# Engineering a minibinder against histidinol-phosphatase

The target is histidinol-phosphatase from Actinomycetes, possibly one domain of the enzyme: MISAVHSMTTDAGLGEISLAYDARPAAEVVREYLAETLRMIEQYDGFDVLAHVDYPLRYWPAAVPFDEGAFEEEFRAVLRALAHSGKALEINTKVPLGPRILRWWHGEGGEAVTFGSDAHEAAVLGRGFPEAVAMAEACGFRPGPTAWGAWVRGD

The starting design is a 65-residue minibinder: SLIKKANLYWVPDEDDDSDELVPIVKVEFKPDDDDDDDEEEIERDIKEIRKNLKKQGIGLLIAIA

In silico complex, binder last:
């Protein structure tokens, strides 16, 4: 039986992410997004999968040096809350979730991942799935026992 | 395009008695009100997607919402 799967994406008004980066320091934008994500996870139980946990990093301004590790504490807090809630983390194949974030997910006790694509064009749809699967395996996840189910932590 | 979303799942293989699950991509389409143009675009997209996934050993499931 496959129940309806509800994905949640943080609604921080980031449809205009370039405007947010124009108006505020880039690190502040990222930290605000993660704080909002944490708040949503703590207050809502009506979802199964968190999507786009790294959304603002995908659009990091090119002129600003980027260090994903600078946000480790904020990411791990979100991922810890997500793991405590028993939810899955989506790996997006169009703009793949980084292996550091996925290792943090595993380290915080994350039980499950899913794979999704935001591709809007047939020519690019399906690109990145083998790479995302390989990354998930390298980070300690394997196919779950349930058809249509999430991938799960390996023992 | 009319592609709404796509997800990768592992599902039973219809042609295999084993308990092994195989990868399938489920693609959801969102049709426009103009049926003739939508149908042709969707059919072209399905052919291209199936071709690309077949090269990777991945099945295709289509849903139109």
């Amino acid at each position: 039986m496959i129940s309806a799967v509800h994905s949640m994406t943080t609604d921080a008004g980031l449809g205009e992410i370039s405007l947010a980066y124009d108006a505020r320091p880039a690190a502040e934008v990222v930290r605000e997004y993660l704080a909002e994500t944490l708040r949503m996870i703590e207050q809502y139980d009506g979802f199964d999968v968190l999507a786009h946990v790294d959304y603002p990093l995908r659009y990091w301004p090119a002129a600003v040096p980027f260090d994903e590790g600078a946000f480790e504490e904020e990411f791990r807090a979100v991922l810890r809350a997500l793991a405590h809630s028993g939810k899955a983390l989506e790996i997006n194949t169009k703009v793949p979730l980084g292996p550091r974030i996925l290792r943090w997910w595993h380290g915080e006790g994350g039980e499950a991942v899913t794979f999704g694509s935001d591709a809007h064009e047939a020519a690019v749809l399906g690109r990145g799935f083998p790479e995302a699967v390989a990354m998930a395996e390298a980070c300690g996840f394997r196919p779950g026992p349930t058809a249509w189910g999430a991938w799960v932590r390996g023992d | 395009s009319l592609i709404k979303k796509a997800n990768l799942y592992w599902v039973p293989d219809e042609d295999d008695d084993s308990d092994e699950l195989v990868p399938i991509v489920k693609v959801e389409f969102k049709p426009d009100d103009d049926d003739d143009d939508d149908e042709e675009e969707i059919e072209r997209d399905i052919k291209e997607i199936r071709k690309n996934l077949k090269k990777q050993g991945i099945g295709l499931l289509i849903a139109i919402a």

The site centers on a target strand running from Phe115 to Ala119, with which the binder's first strand pairs. Toward one end lie the target's His120, Ala122, Ala123 and Leu125; toward the other lie Val133, Ala147, Trp148 and Trp151, with Phe129 and Pro130 in between. The binder's helix rests against Ala122 and Ala123. Below, residues numbered 90 or higher belong to the target, and the rest to the binder.

All complexes described here are models, and the binding outcomes are predicted from them rather than measured. Each trial is compared with the parent sequence, the best design up to that point.

## The amino terminus and first strand

Trial 1 introduces L2I/I3H. According to the prediction, this variant binds better than the starting design. Leu2 has no steady contact, and Ile2 only grazes Ala119 and His120. Ile3 lies against His120, Glu121 and Leu125, whereas His3 stays against His120 and hydrogen-bonds to Asp118, a plausible benefit of a polar ring beside a carboxylate. Lys4 also gains hydrogen bonds to the backbone of Ala119 and His120, although Ser1 and Asn7 lose theirs to the target. Both edits enter the parent sequence.

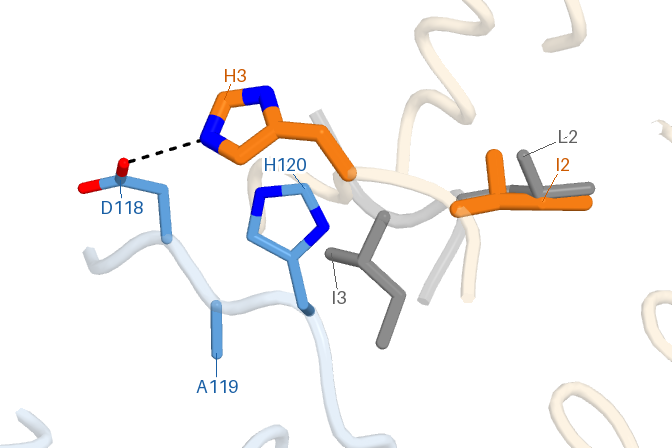
L2I/I3H near target Asp118, Ala119 and His120, with the old binder laid onto the new pose; old side chains are gray, new ones orange and target residues blue. The close-ups each come from a single predicted structure, whose polar contacts are dashed; a bond that most other predictions lack is treated as absent in the text.

For S1V/V11A, trial 2, the computed call is weaker binding. Val1 touches His120 as Ser1 does, and Ala11 still meets Trp148. The contacts therefore leave the decline unexplained, though alanine offers the indole less surface and favors strands less than valine. The parent sequence stands.

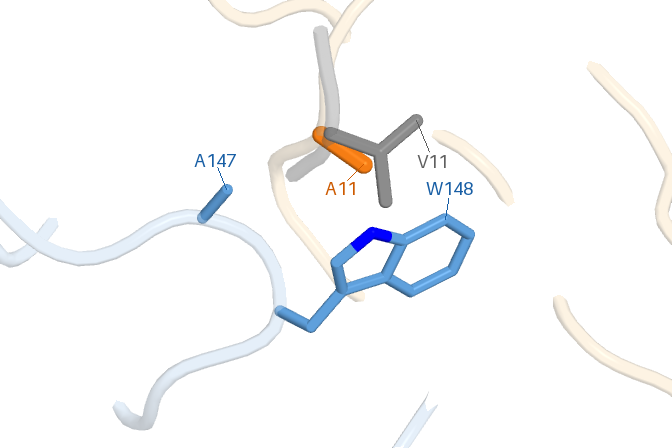
V11A beside target Ala147 and Trp148.

In trial 3, K5G/Y9F performs far worse than the parent sequence in the model, which cannot place it reliably on the target. In the parent, Lys5 forms a salt bridge with Glu90 and lies against Asp118, while Tyr9 rests on Trp148. Phenylalanine keeps the aromatic ring, but glycine removes the charge and loosens the strand, making K5G the likelier cause. Neither edit is kept.

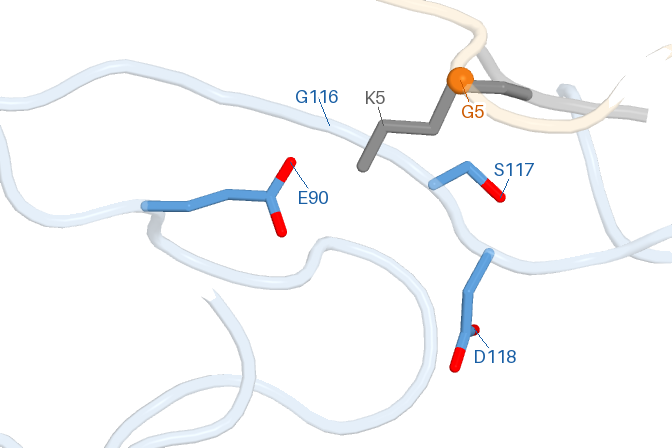
K5G with target Glu90, Gly116, Ser117 and Asp118.

## The helix and strand around Ala122

N52I/I58M, trial 4, leaves the design a stronger predicted binder. In the helix, Asn52 touches Arg127, whereas Ile52 settles against Ala123. In the following loop, Ile58 reaches only Phe129, but the longer, flexible Met58 also covers Pro130. Added nonpolar contact may explain the gain, although the edits cannot be credited separately and Lys5 slips off Asp118. Both are carried forward.

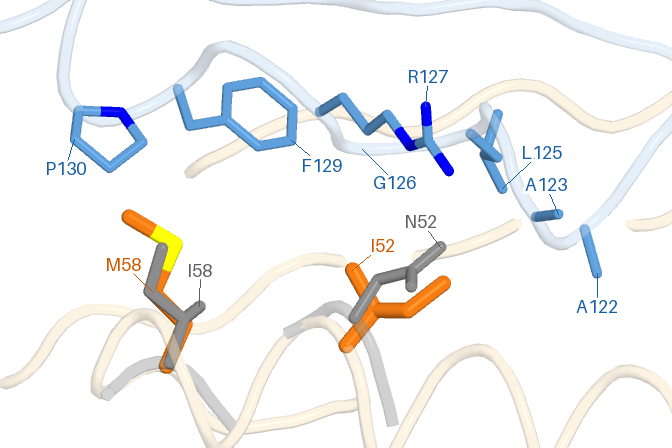
N52I/I58M with target Ala123, Arg127, Phe129 and Pro130.

Trial 5, K4M/V11P, is worth a look because it severely impairs predicted binding, leaving no dependable pose. Lys4 pairs with Ala119 through its backbone, hydrogen-bonds to the backbone of His120 and lies across Ala122 and Leu125. Methionine lacks its amino group. Proline, replacing the valine on Trp148, probably distorts the strand as well. Both edits are dropped.

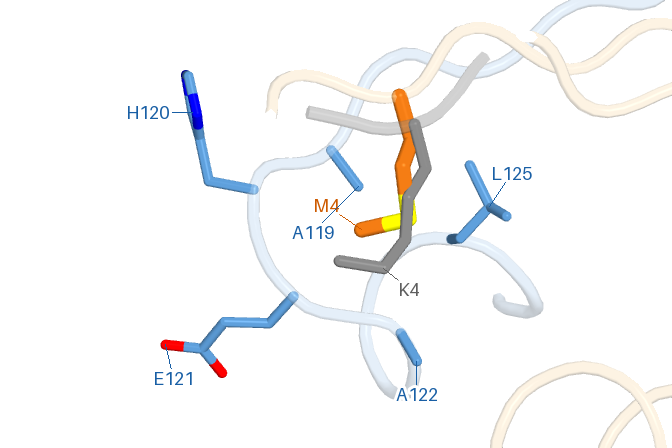
K4M beside target Ala119, His120, Ala122 and Leu125.

Trial 6 makes K4R/E48L, which the prediction says binds worse than the parent sequence. Arg4 preserves the hydrogen bonds of Lys4 and its contact with Leu125, but loses Ala122, and Ser1 leaves His120. Leu48 touches Ala122 and Ala123 just as Glu48 does. Positive charge at position 4 may not be enough without the fit of lysine. The parent is retained.

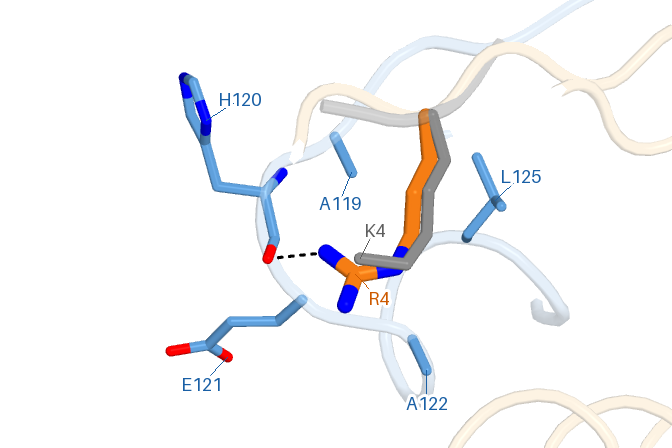
K4R with target Ala119, His120, Ala122 and Leu125.

## The nonpolar surface from Leu125 to Trp148

For trial 7, L21D/L61Y, the predicted verdict is much weaker binding, with no well-defined complex. Leu21, in a loop, normally covers Ala147, and Leu61, in the third strand, touches Trp148. Aspartate puts a charge where a nonpolar contact was, and tyrosine adds bulk. Either could be responsible, and neither is adopted.

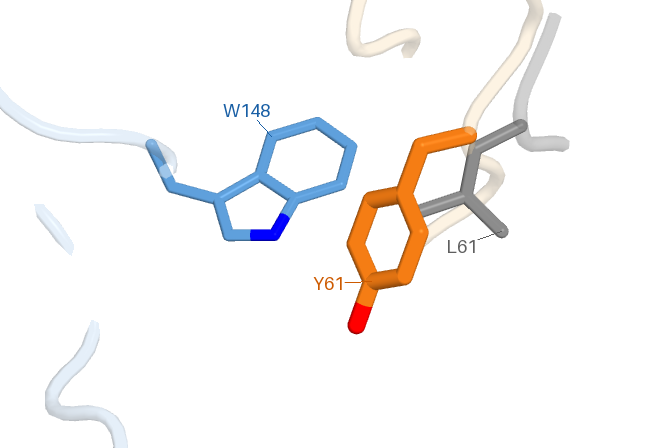
L61Y next to target Trp148.

Against the modeled target, S1Y/L8Y performs far worse than the parent sequence in trial 8 and finds no convincing pose. Ser1 sits by His120 at the chain's end, where a large ring might find room. Leu8 pairs with the backbone of Phe115 and nestles against Phe115 and Phe129, so tyrosine's bulk and hydroxyl are probably harder to accommodate there. The variant is discarded.

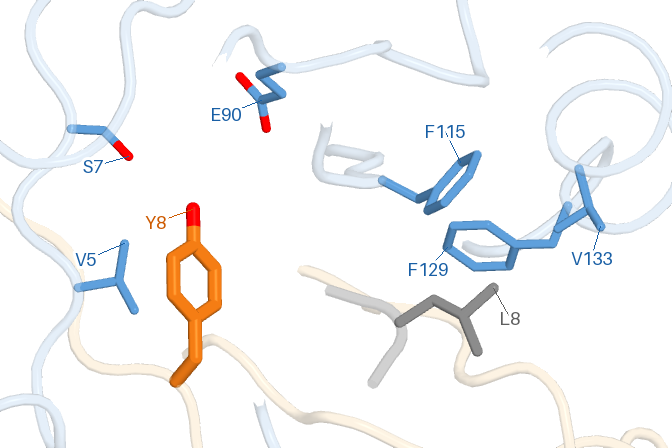
L8Y near target Phe115, Phe129 and Val133, with the variant laid onto the earlier design's pose.

A6Q/M58I, trial 9, yields a far weaker predicted binder whose position is uncertain. Ala6 pairs with Ser117 and points its methyl group at Leu125. M58I replaces the methionine on Phe129 and Pro130, but isoleucine has already supported a pose here. Suspicion thus falls on Gln6, whose long polar side chain may crowd the paired strands. The parent is unchanged.

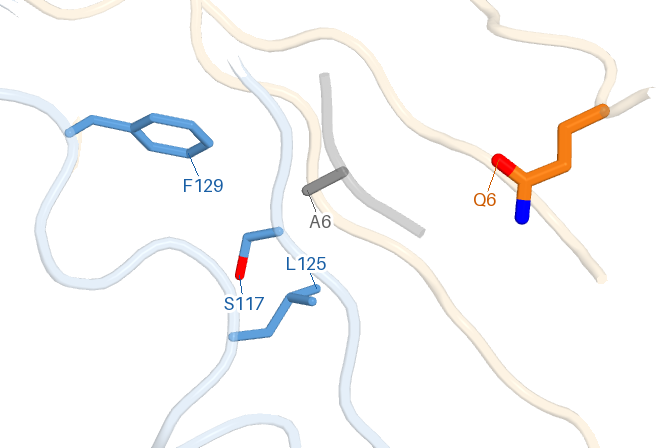
A6Q with target Ser117, Leu125 and Phe129, the variant laid onto the earlier design's pose.

## The helix opposite Ala122 and Ala123

Trial 10, D45S/I49Y, merits attention because it sharply reduces predicted binding. Asp45 rests on Ala122, which the shorter Ser45 scarcely reaches. Tyr49 contacts Ala122 and Leu125, as Ile49 does, but Ser1 and His3 come off His120, and Lys4 loses its backbone pairing with Ala119. The larger ring may be prying the neighboring segment from the target. Neither edit is retained.

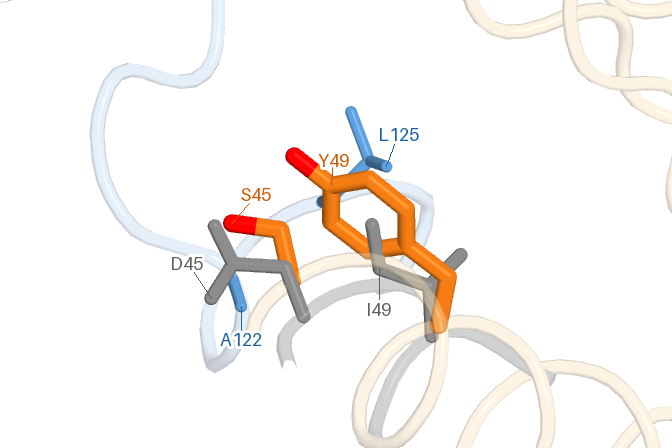
D45S/I49Y against target Ala122 and Leu125.

Trial 11 introduces I46T/I52N, and this variant is predicted to bind better than the parent sequence. Neither Ile46 nor Thr46 touches the target steadily. The restored Asn52 only brushes Ala122 and Ala123, giving up the closer contact of Ile52, and Gln56 loses a hydrogen bond to Gly126. However, Ser1 regains its hydrogen bond to the backbone of His120, and Lys5 returns to Asp118. The benefit may be indirect, and it suggests that Met58 mattered more than Ile52 in trial 4. This variant becomes the parent sequence.

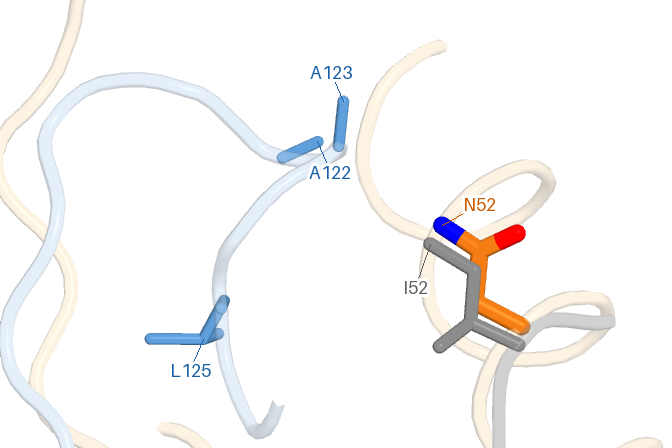
I52N near target Ala122, Ala123 and Leu125.

## The paired strand and the loop bearing Trp148

For L21K/L61Y, trial 12, the computed call is worse binding. Lys21 exchanges leucine's contact with Ala147 for hydrogen bonds to the backbone of Gly144 and Pro145, while Tyr61 stays on Trp148. Trp10 loses its backbone bond to Trp148, and both His3 and Lys5 lose interactions with Asp118. The new hydrogen bonds apparently do not compensate, and the edits are dropped. Because Tyr61 permits a pose here, Asp21 becomes the stronger suspect in trial 7.

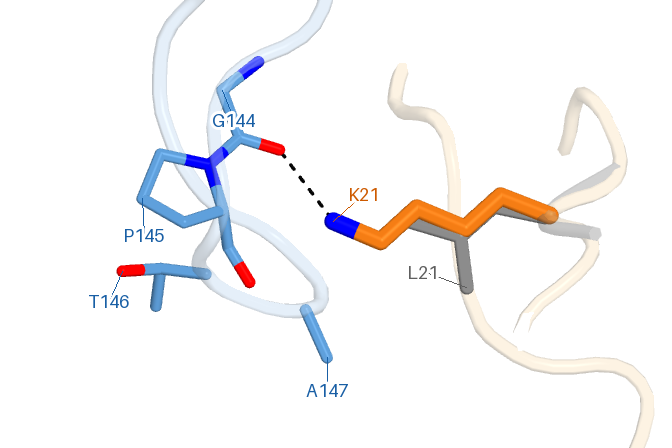
L21K beside target Gly144, Pro145, Thr146 and Ala147.

In trial 13, K5H/V11F fares far worse than the parent sequence in the prediction. His5 hydrogen-bonds to Asp118, but this shorter, mostly neutral side chain forfeits the salt bridge with Glu90. Phe11 still touches Trp148, yet Trp10 loses its backbone bond there and Pro12 leaves Ala147, perhaps displaced by the larger ring. With both ends of the strand altered, the blame cannot be divided. The parent stands.

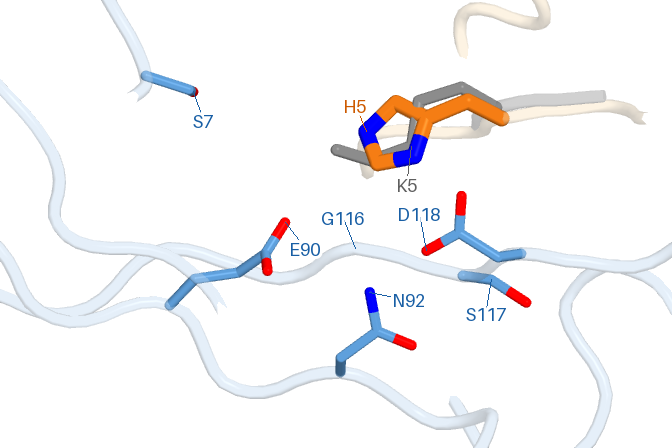
K5H with target Glu90, Asn92, Ser117 and Asp118.

A6P/P12L, trial 14, leaves a much weaker predicted binder without a trustworthy pose. Ala6 now touches both Leu125 and Phe129 while pairing with Ser117. Proline has no amide hydrogen to donate and probably interrupts that pairing. Replacing Pro12, which rests on Ala147, may also relax the loop after the strand. Both edits are rejected.

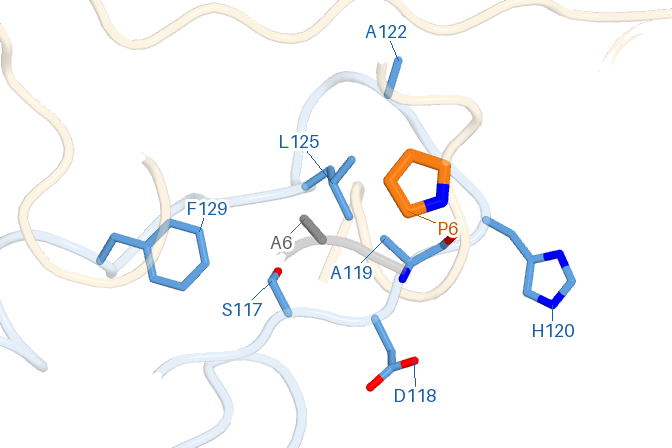
A6P near target Ser117, Leu125 and Phe129, with the variant laid onto the earlier design's pose.

Trial 15, A6G/E48Q, is instructive because it greatly weakens predicted binding, again with no reliable placement. Glutamine keeps the shape of Glu48, which lies on Ala122 and Ala123, though not its charge. Glycine removes the methyl group facing Leu125 and Phe129 and makes the strand more flexible. Together with Gln6 and Pro6, this suggests a need for a small side chain on a regular backbone. The parent is kept.

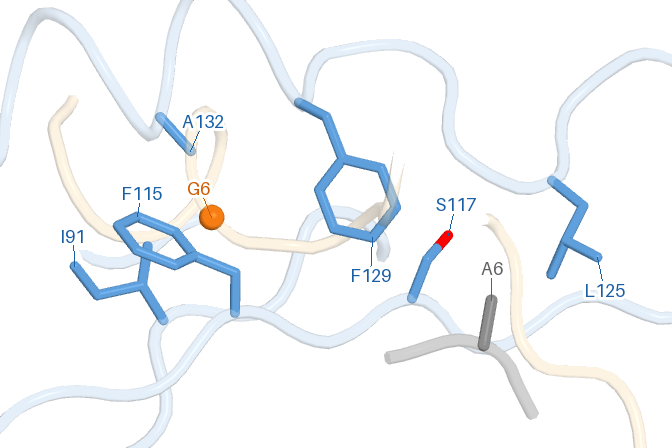
A6G with target Ser117, Leu125 and Phe129, the variant laid onto the earlier design's pose.

Trial 16 makes V11I/L21Q. According to the prediction, it binds far worse than the parent sequence, and its pose is unresolved. Isoleucine only slightly enlarges the valine on Trp148, while glutamine is another polar replacement for the leucine on Ala147. Losing that nonpolar contact may matter, but the contacts do not account for so large a decline. Neither edit is carried forward.

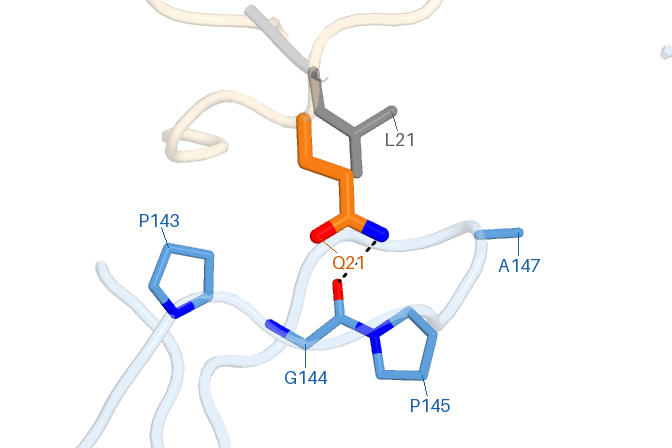
L21Q near target Pro143, Gly144, Pro145 and Ala147.

## Side chains facing His120 to Pro130

For K4I/N52I, trial 17, the predicted verdict is weaker binding. Ile4 keeps the pairing with Ala119 and the contacts with Ala122 and Leu125, but lacks lysine's hydrogen bond to His120. Ile52 now lies against Gly126 and Arg127; Gln56 regains its bond to Gly126, and His3 rests against Asp118. Meanwhile Ser1 leaves His120 and the Lys5 salt bridge with Glu90 breaks. These polar losses seem to outweigh the gains, and the parent stands.

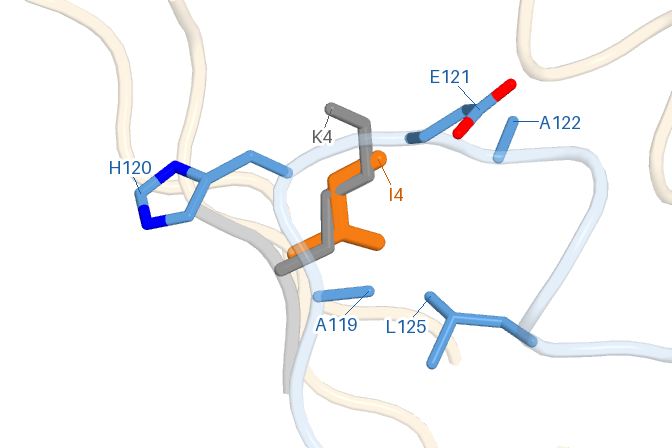
K4I beside target Ala119, His120, Ala122 and Leu125.

In trial 18, E48I/M58F performs on par with the parent sequence in the model. Ile48 keeps Ala122 but loses Ala123, whose backbone gains a hydrogen bond from Asn52. Phe58 covers Phe129 and Pro130 as methionine does, suggesting that either large nonpolar residue suits this patch, unless the two edits offset each other. The parent is retained.

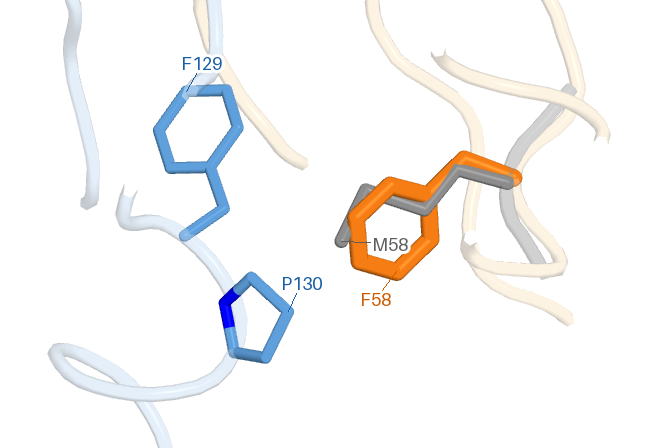
M58F against target Phe129 and Pro130.

## What the target wants from a binder

The best design comes from trial 11 and carries L2I/I3H/I46T/I58M relative to the start. It is predicted to bind far better than the starting design, with a confidently modeled interface.

Its sequence is: SIHKKANLYWVPDEDDDSDELVPIVKVEFKPDDDDDDDEEEIERDTKEIRKNLKKQGMGLLIAIA

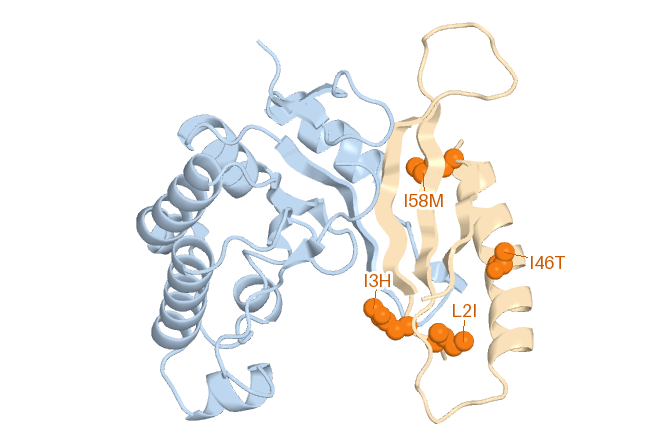
The final complex, with the target pale blue, the binder pale orange and side chains that differ from the start shown as orange spheres.

The predictions favor an unbroken first strand, in which binder residues 4, 6, 8 and 10 hydrogen-bond through their backbones to Ala119, Ser117, Phe115 and Trp148. Its amino-terminal end is best kept polar, with Ser1 and Lys4 bonding to the backbone of His120, His3 to Asp118, and Lys5 bridging to Glu90.

Elsewhere they favor closely fitted, mostly nonpolar side chains: a small Ala6 against Leu125 and Phe129, Leu8 against Phe115 and Phe129, Val11 on Trp148, Pro12 and Leu21 on Ala147, and Ile49 against Ala122 and Leu125. Methionine or phenylalanine at position 58 covers Phe129 and Pro130. Trp10, never varied, lies against Phe115, Val133 and Trp151.

Because every edit has a partner, individual assignments remain inferences. The predictions nevertheless argue against glycine or proline within the first strand, bulkier residues at positions 6, 8, 11 and 49, polar residues at position 21, and replacing either Lys4 or Lys5.